# Substitutions in a minibinder against a TusA family sulfurtransferase

An isoleucine juts from a helix of the target, a TusA family sulfurtransferase from Tahibacter, offering a hydrophobic knob beside a histidine and an aspartate. A 74-residue minibinder faces this site with its first and fourth helices.

Target sequence: MSVRGEDYDILVDARGLVCPQPLRLLRGALRHAQPGATICLVADDPHALIDVTAHCQRVGHGLIGEETQGTALRLLIRKRSD

Starting binder: MELIRLLLNIIARFFPTEEARRAVERVRRAARRAPPGGEGEVLRIMRRTAEGLRNPEERRFMLHAARVAHDFYQ

Co-folded model of the target and the binder:
Amino acid sequence: MSVRGEDYDILVDARGLVCPQPLRLLRGALRHAQPGATICLVADDPHALIDVTAHCQRVGHGLIGEETQGTALRLLIRKRSD
Amino acid sequence: MELIRLLLNIIARFFPTEEARRAVERVRRAARRAPPGGEGEVLRIMRRTAEGLRNPEERRFMLHAARVAHDFYQ
């Protein structure tokens, strides 16, 4: 699965931000997203990426793809469908 | 095994040193060989591999990633 810029509902651009800010931005987007919506997170702090990954796994959001983008990683996340 | 694979991809992307690359590949090989439900053994290998890393930042990061995966699969 590829995380291209064309296949998401919400973009969270967290490049240049460090932990805990990328997760805080993602959680804000998740609060307002509809169940099943897709969020693309772009981040270049590896600690923030670990935190995001742990959060999504703990809560049950899908981690449905990842792709490198320059110095950053793009994660495609699907909000759980509760 | 998808969470372990994602965490290894993060490590490989952000720590491209030869030592970290070898560490990631060791865990990737273990993951490829593991039977279904074999995450426990892969995680033991991941933790042991991380403990052997000489660079302290890489060691702390890979141990953190291993703890995240352990909490998920337990």

Binder helix 4 lies across that isoleucine, target I50, while helix 1 covers target L49, T53 and L63 and reaches E66 on a strand. All structures and binding effects here are computed, and none is measured. Each variant is built on and compared with the incumbent, the best design so far.

## F72Y

Bearing F72Y, the binder is predicted to bind about as strongly as before. On helix 4, F72 rests against target Q57. Tyrosine keeps that contact, hydrogen-bonds to Q57 and reaches target R58. Such a bond may gain little when water can satisfy both partners. The starting design remains the incumbent.

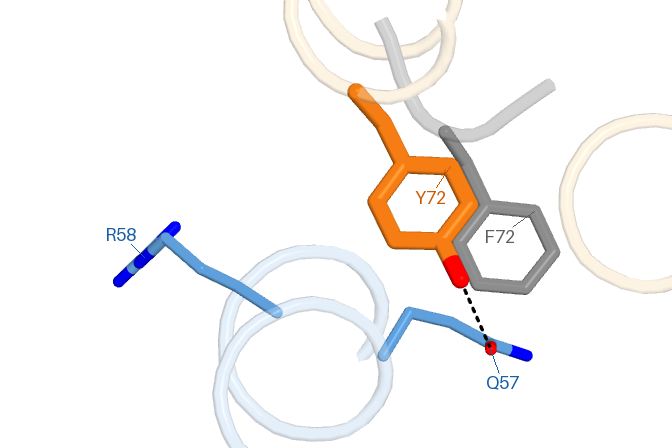
F72Y beside target Q57 and R58, with the old side chain gray, the new one orange and target residues blue. These views use one predicted model apiece and draw its polar contacts as dashes; the description keeps to bonds found in a majority of the models.

## A65I

For A65I, the prediction is weaker binding. Alanine on helix 4 only grazes target I50, whereas isoleucine presses against it. Across the interface, however, binder R13 loses its hydrogen bonds to the backbone of target G70 and T71. The added bulk may disturb how the binder sits.

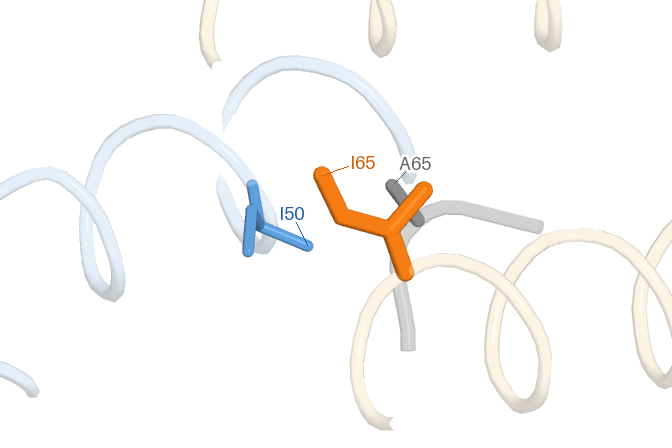
A65I beside target I50.

## A65L

The calculations indicate that A65L disfavors complex formation. Leucine also meets target I50, while binder L6 leaves target E66 and binder R13 leaves target T71. Since both shapes fare worse, size is a likelier problem than branching, and alanine stays.

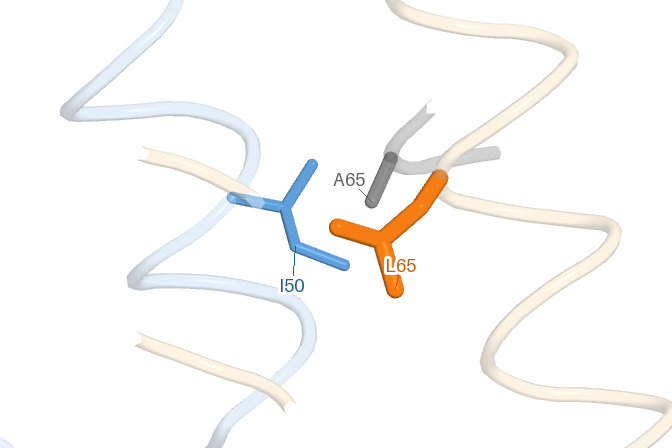
A65L next to target I50.

## V68R

Adding V68R should make binding weaker. Valine on helix 4 touches target A54; arginine instead lies against target I50 and forms a salt bridge with D51. Binder L6 and N9 both lose contact with target E66, and the new charge pair apparently does not compensate.

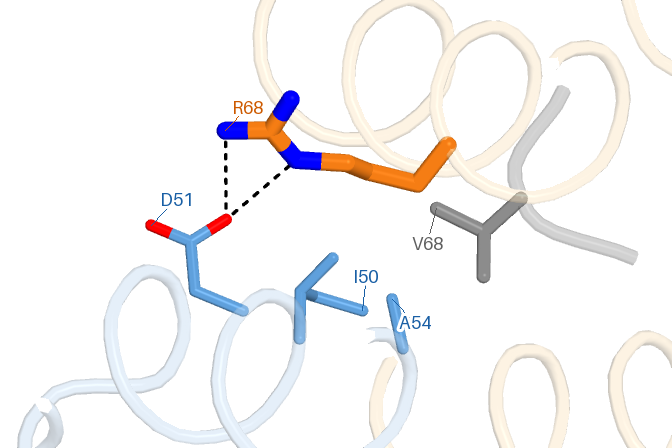
V68R among target I50, D51 and A54.

## I10V

With I10V, the binder is expected to bind more readily. Isoleucine on helix 1 sits against target L49, while valine, a carbon smaller, only brushes the largely hydrophobic patch there. Binder E2 gains contact with target Q57, and binder L3 with target T53 and A54, suggesting that the helix settles more comfortably. This variant becomes the incumbent.

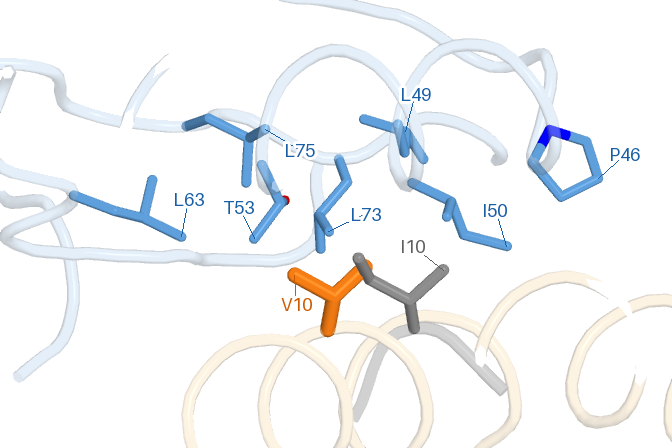
I10V with target residues including L49, T53, L63, L73 and L75.

## V68R on the I10V background

Bearing V68R, this binder is predicted to bind far less strongly. Valine already contacts target I50 here, so arginine adds only the salt bridge to target D51. In both backgrounds, stripping water from a long, charged side chain and fixing it in place may cost more than the bridge returns.

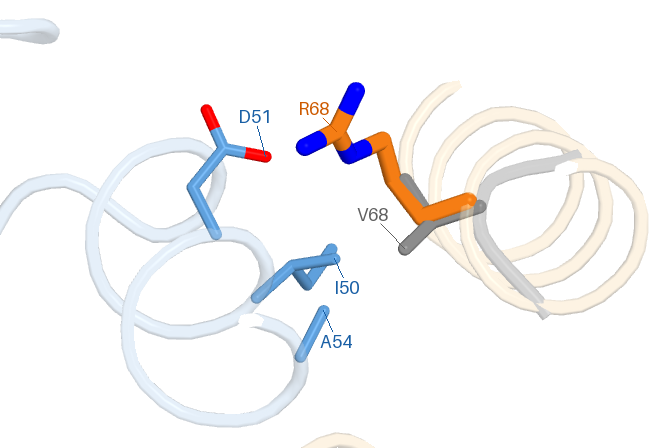
V68R with target I50, D51 and A54.

## E2L

For E2L, predicted binding is greatly weakened. Glutamate at the start of helix 1 leans on target Q57, which leucine scarcely reaches. Binder R13 also loses target E66, and binder A65 loses target I50. A polar residue may suit this position better, though the contacts hardly explain so large a drop.

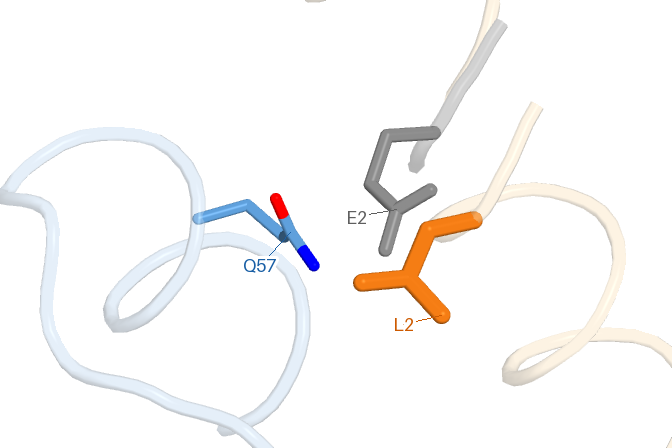
E2L near target Q57.

## F72L

The calculations find F72L roughly neutral toward complex formation. Leucine retains phenylalanine's contacts with target Q57 and R58 and adds A54, so an aromatic ring seems unnecessary here. The incumbent keeps F72.

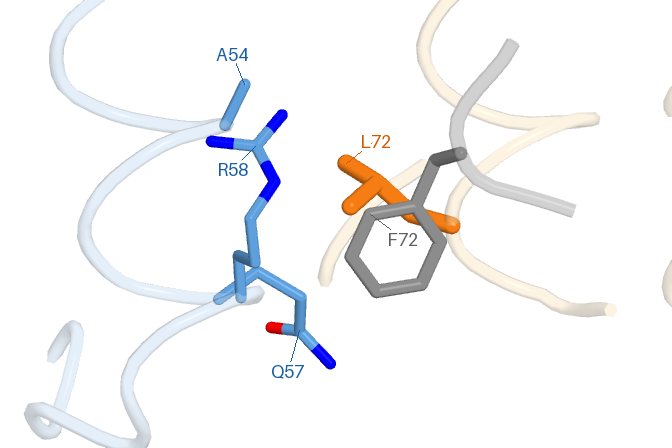
F72L alongside target A54, Q57 and R58.

## L3S

Adding L3S should loosen binding. Leucine on helix 1 spans target T53, A54 and Q57, whereas serine offers just a hydrogen bond to Q57. That bond seems a poor exchange for a broad nonpolar contact.

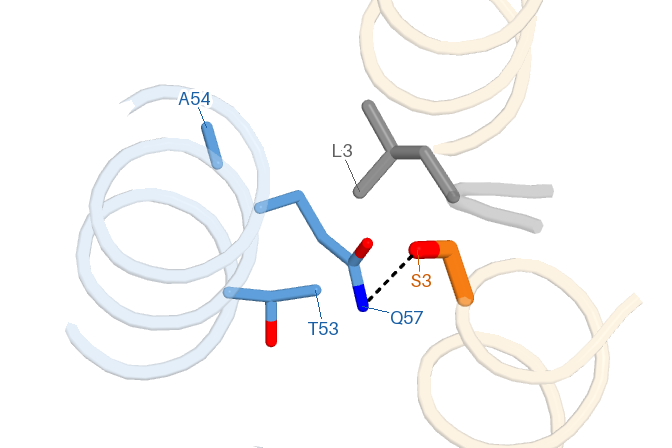
L3S facing target T53, A54 and Q57.

## L3F

With L3F, the modelled binder binds much less readily. Phenylalanine keeps target T53 and Q57 but misses A54, and neighboring binder E2 and L7 lose contacts too. Taken with serine, this suggests that position 3 depends on leucine's particular fit as well as its hydrophobicity.

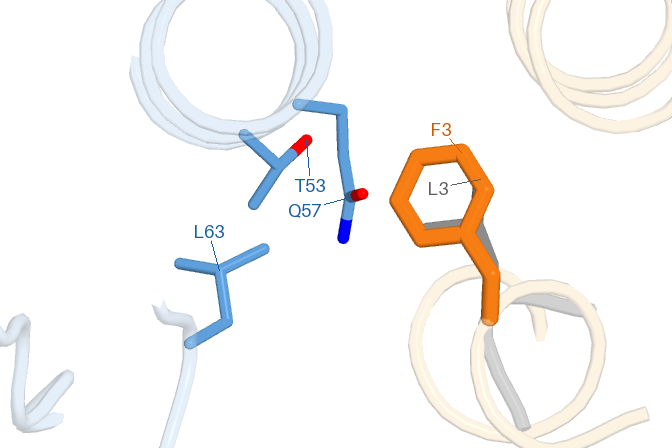
L3F near target T53, Q57 and L63, with the old binder laid onto the new pose.

## F61Y

Bearing F61Y, the binder is predicted to bind more strongly. Phenylalanine on helix 4 contacts target P46 and I50; tyrosine contacts P46 and H47, and binder F14 gains target L73. Aromatic rings sit well against proline, and the hydroxyl may suit the polar surroundings of the histidine, although no new hydrogen bond appears. The incumbent is now I10V+F61Y.

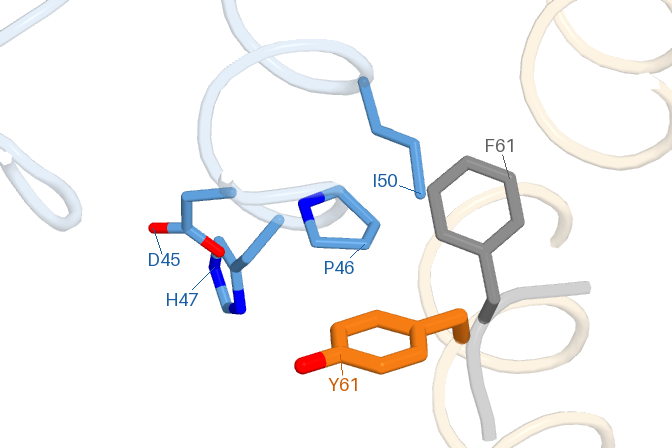
F61Y beside target D45, P46, H47 and I50.

## L6F

For L6F, the prediction is much weaker binding. Leucine on helix 1 nestles among target T53, Q57 and L63. Phenylalanine trades Q57 for target E66, and binder L3 leaves target A54. The ring may be too bulky for this space.

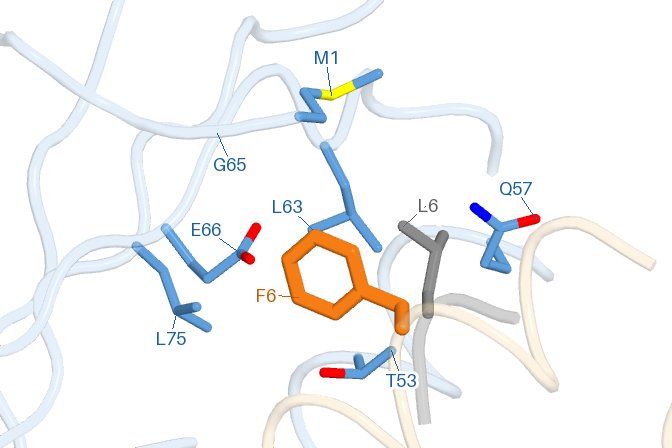
L6F with target residues including T53, Q57, L63 and E66.

## L6I

The calculations indicate that L6I strongly disfavors complex formation. Isoleucine keeps target T53 and L63 but loses Q57, and binder L3 again leaves target A54. Because isoleucine matches leucine in size, shape is the better explanation for both results at position 6.

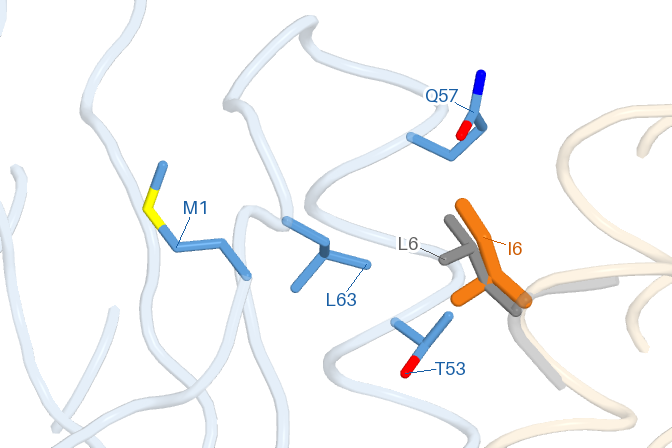
L6I among target M1, T53, Q57 and L63.

## L7Y

Adding L7Y should weaken binding. On helix 1, tyrosine preserves leucine's contacts with target I50 and T53 and adds a hydrogen bond to T53. The binder shifts, perhaps to accommodate the ring, and its H64 loses a hydrogen bond to target H47.

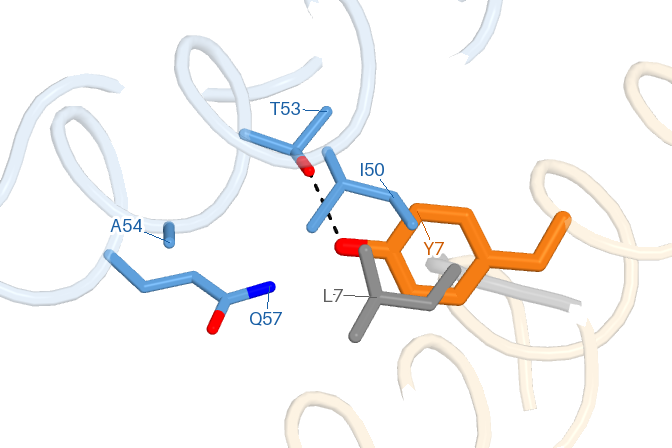
L7Y facing target I50, T53, A54 and Q57.

## I11F

With I11F, the binder is expected to bind less readily. Isoleucine on helix 1 just skims target I50, and phenylalanine finds no consistent target contact. Binder H64 loses its hydrogen bonds to target H47 and D51, so the effect may be indirect, through packing between the binder's helices.

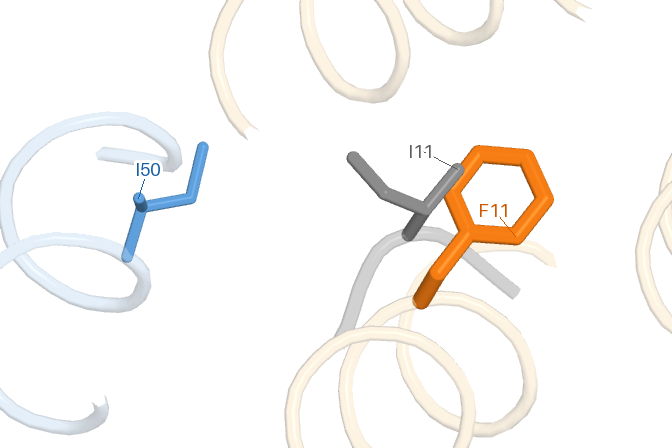
I11F with target I50.

## L7N

Bearing L7N, the binder is predicted to bind far less strongly. Asparagine hardly reaches target I50 and T53, which leucine covers, and binder H64 again loses its hydrogen bonds. Together with tyrosine, this points to a need for a medium-sized nonpolar side chain, and leucine stays.

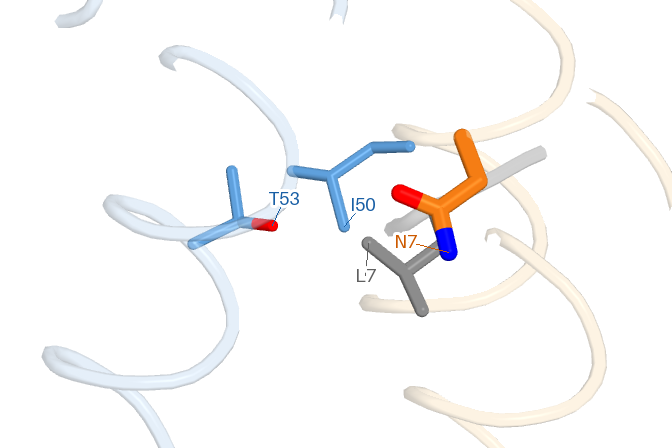
L7N near target I50 and T53.

## F14R

For F14R, predicted binding improves. Phenylalanine on helix 1 touches target D44, P46, L49 and L73, while arginine keeps only P46. Elsewhere, binder V10 meets target L49, binder R13 forms a salt bridge with target E66, and binder Y61 hydrogen-bonds to the backbone of target P46. Removing the ring may let these residues settle better, despite the lost contacts. The substitution is carried forward.

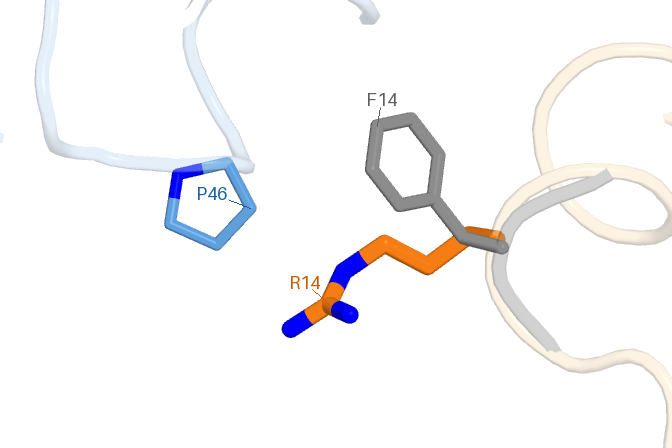
F14R beside target P46, with the old binder laid onto the new pose.

## I10V+F61Y+F14R

The best design overall carries I10V+F61Y+F14R. It is predicted to bind far better than the starting binder, and its interface is modelled with confidence.

Final binder: MELIRLLLNVIARRFPTEEARRAVERVRRAARRAPPGGEGEVLRIMRRTAEGLRNPEERRYMLHAARVAHDFYQ

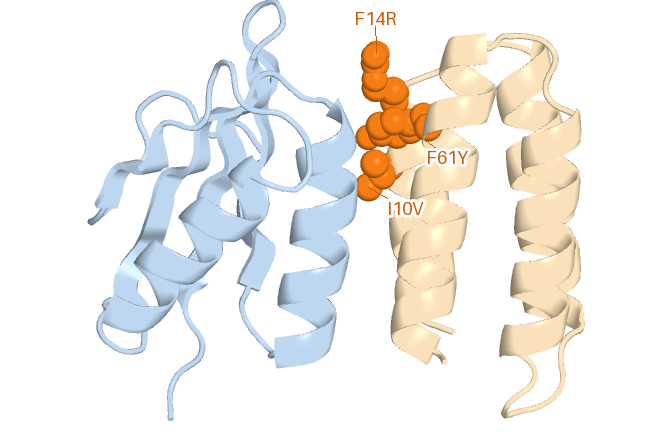
The whole final complex, with the target pale blue, the binder pale orange and the side chains changed by I10V+F61Y+F14R as orange spheres.

## What this target wants from a binder

The predictions favor closely fitted nonpolar side chains around target I50 and T53: leucines at binder positions 3, 6 and 7, alanine at 65 and valine at 68. Valine also suits binder position 10, over target L49.

Around that core, they favor more polar residues. Binder Y61 and R14 meet target P46, and glutamate is preferred to leucine at binder position 2. Binder R13 pairs with target E66 and binder H64 hydrogen-bonds to target D51, though neither is tested by substitution. Binder position 72, by target Q57 and R58, accepts phenylalanine, tyrosine or leucine.

On the binder, the predictions argue against extra bulk at 11 or 65, arginine at 68, and aromatic, small polar or differently branched replacements for the interface leucines. A new hydrogen bond or salt bridge is not expected to help much if it disturbs the surrounding fit.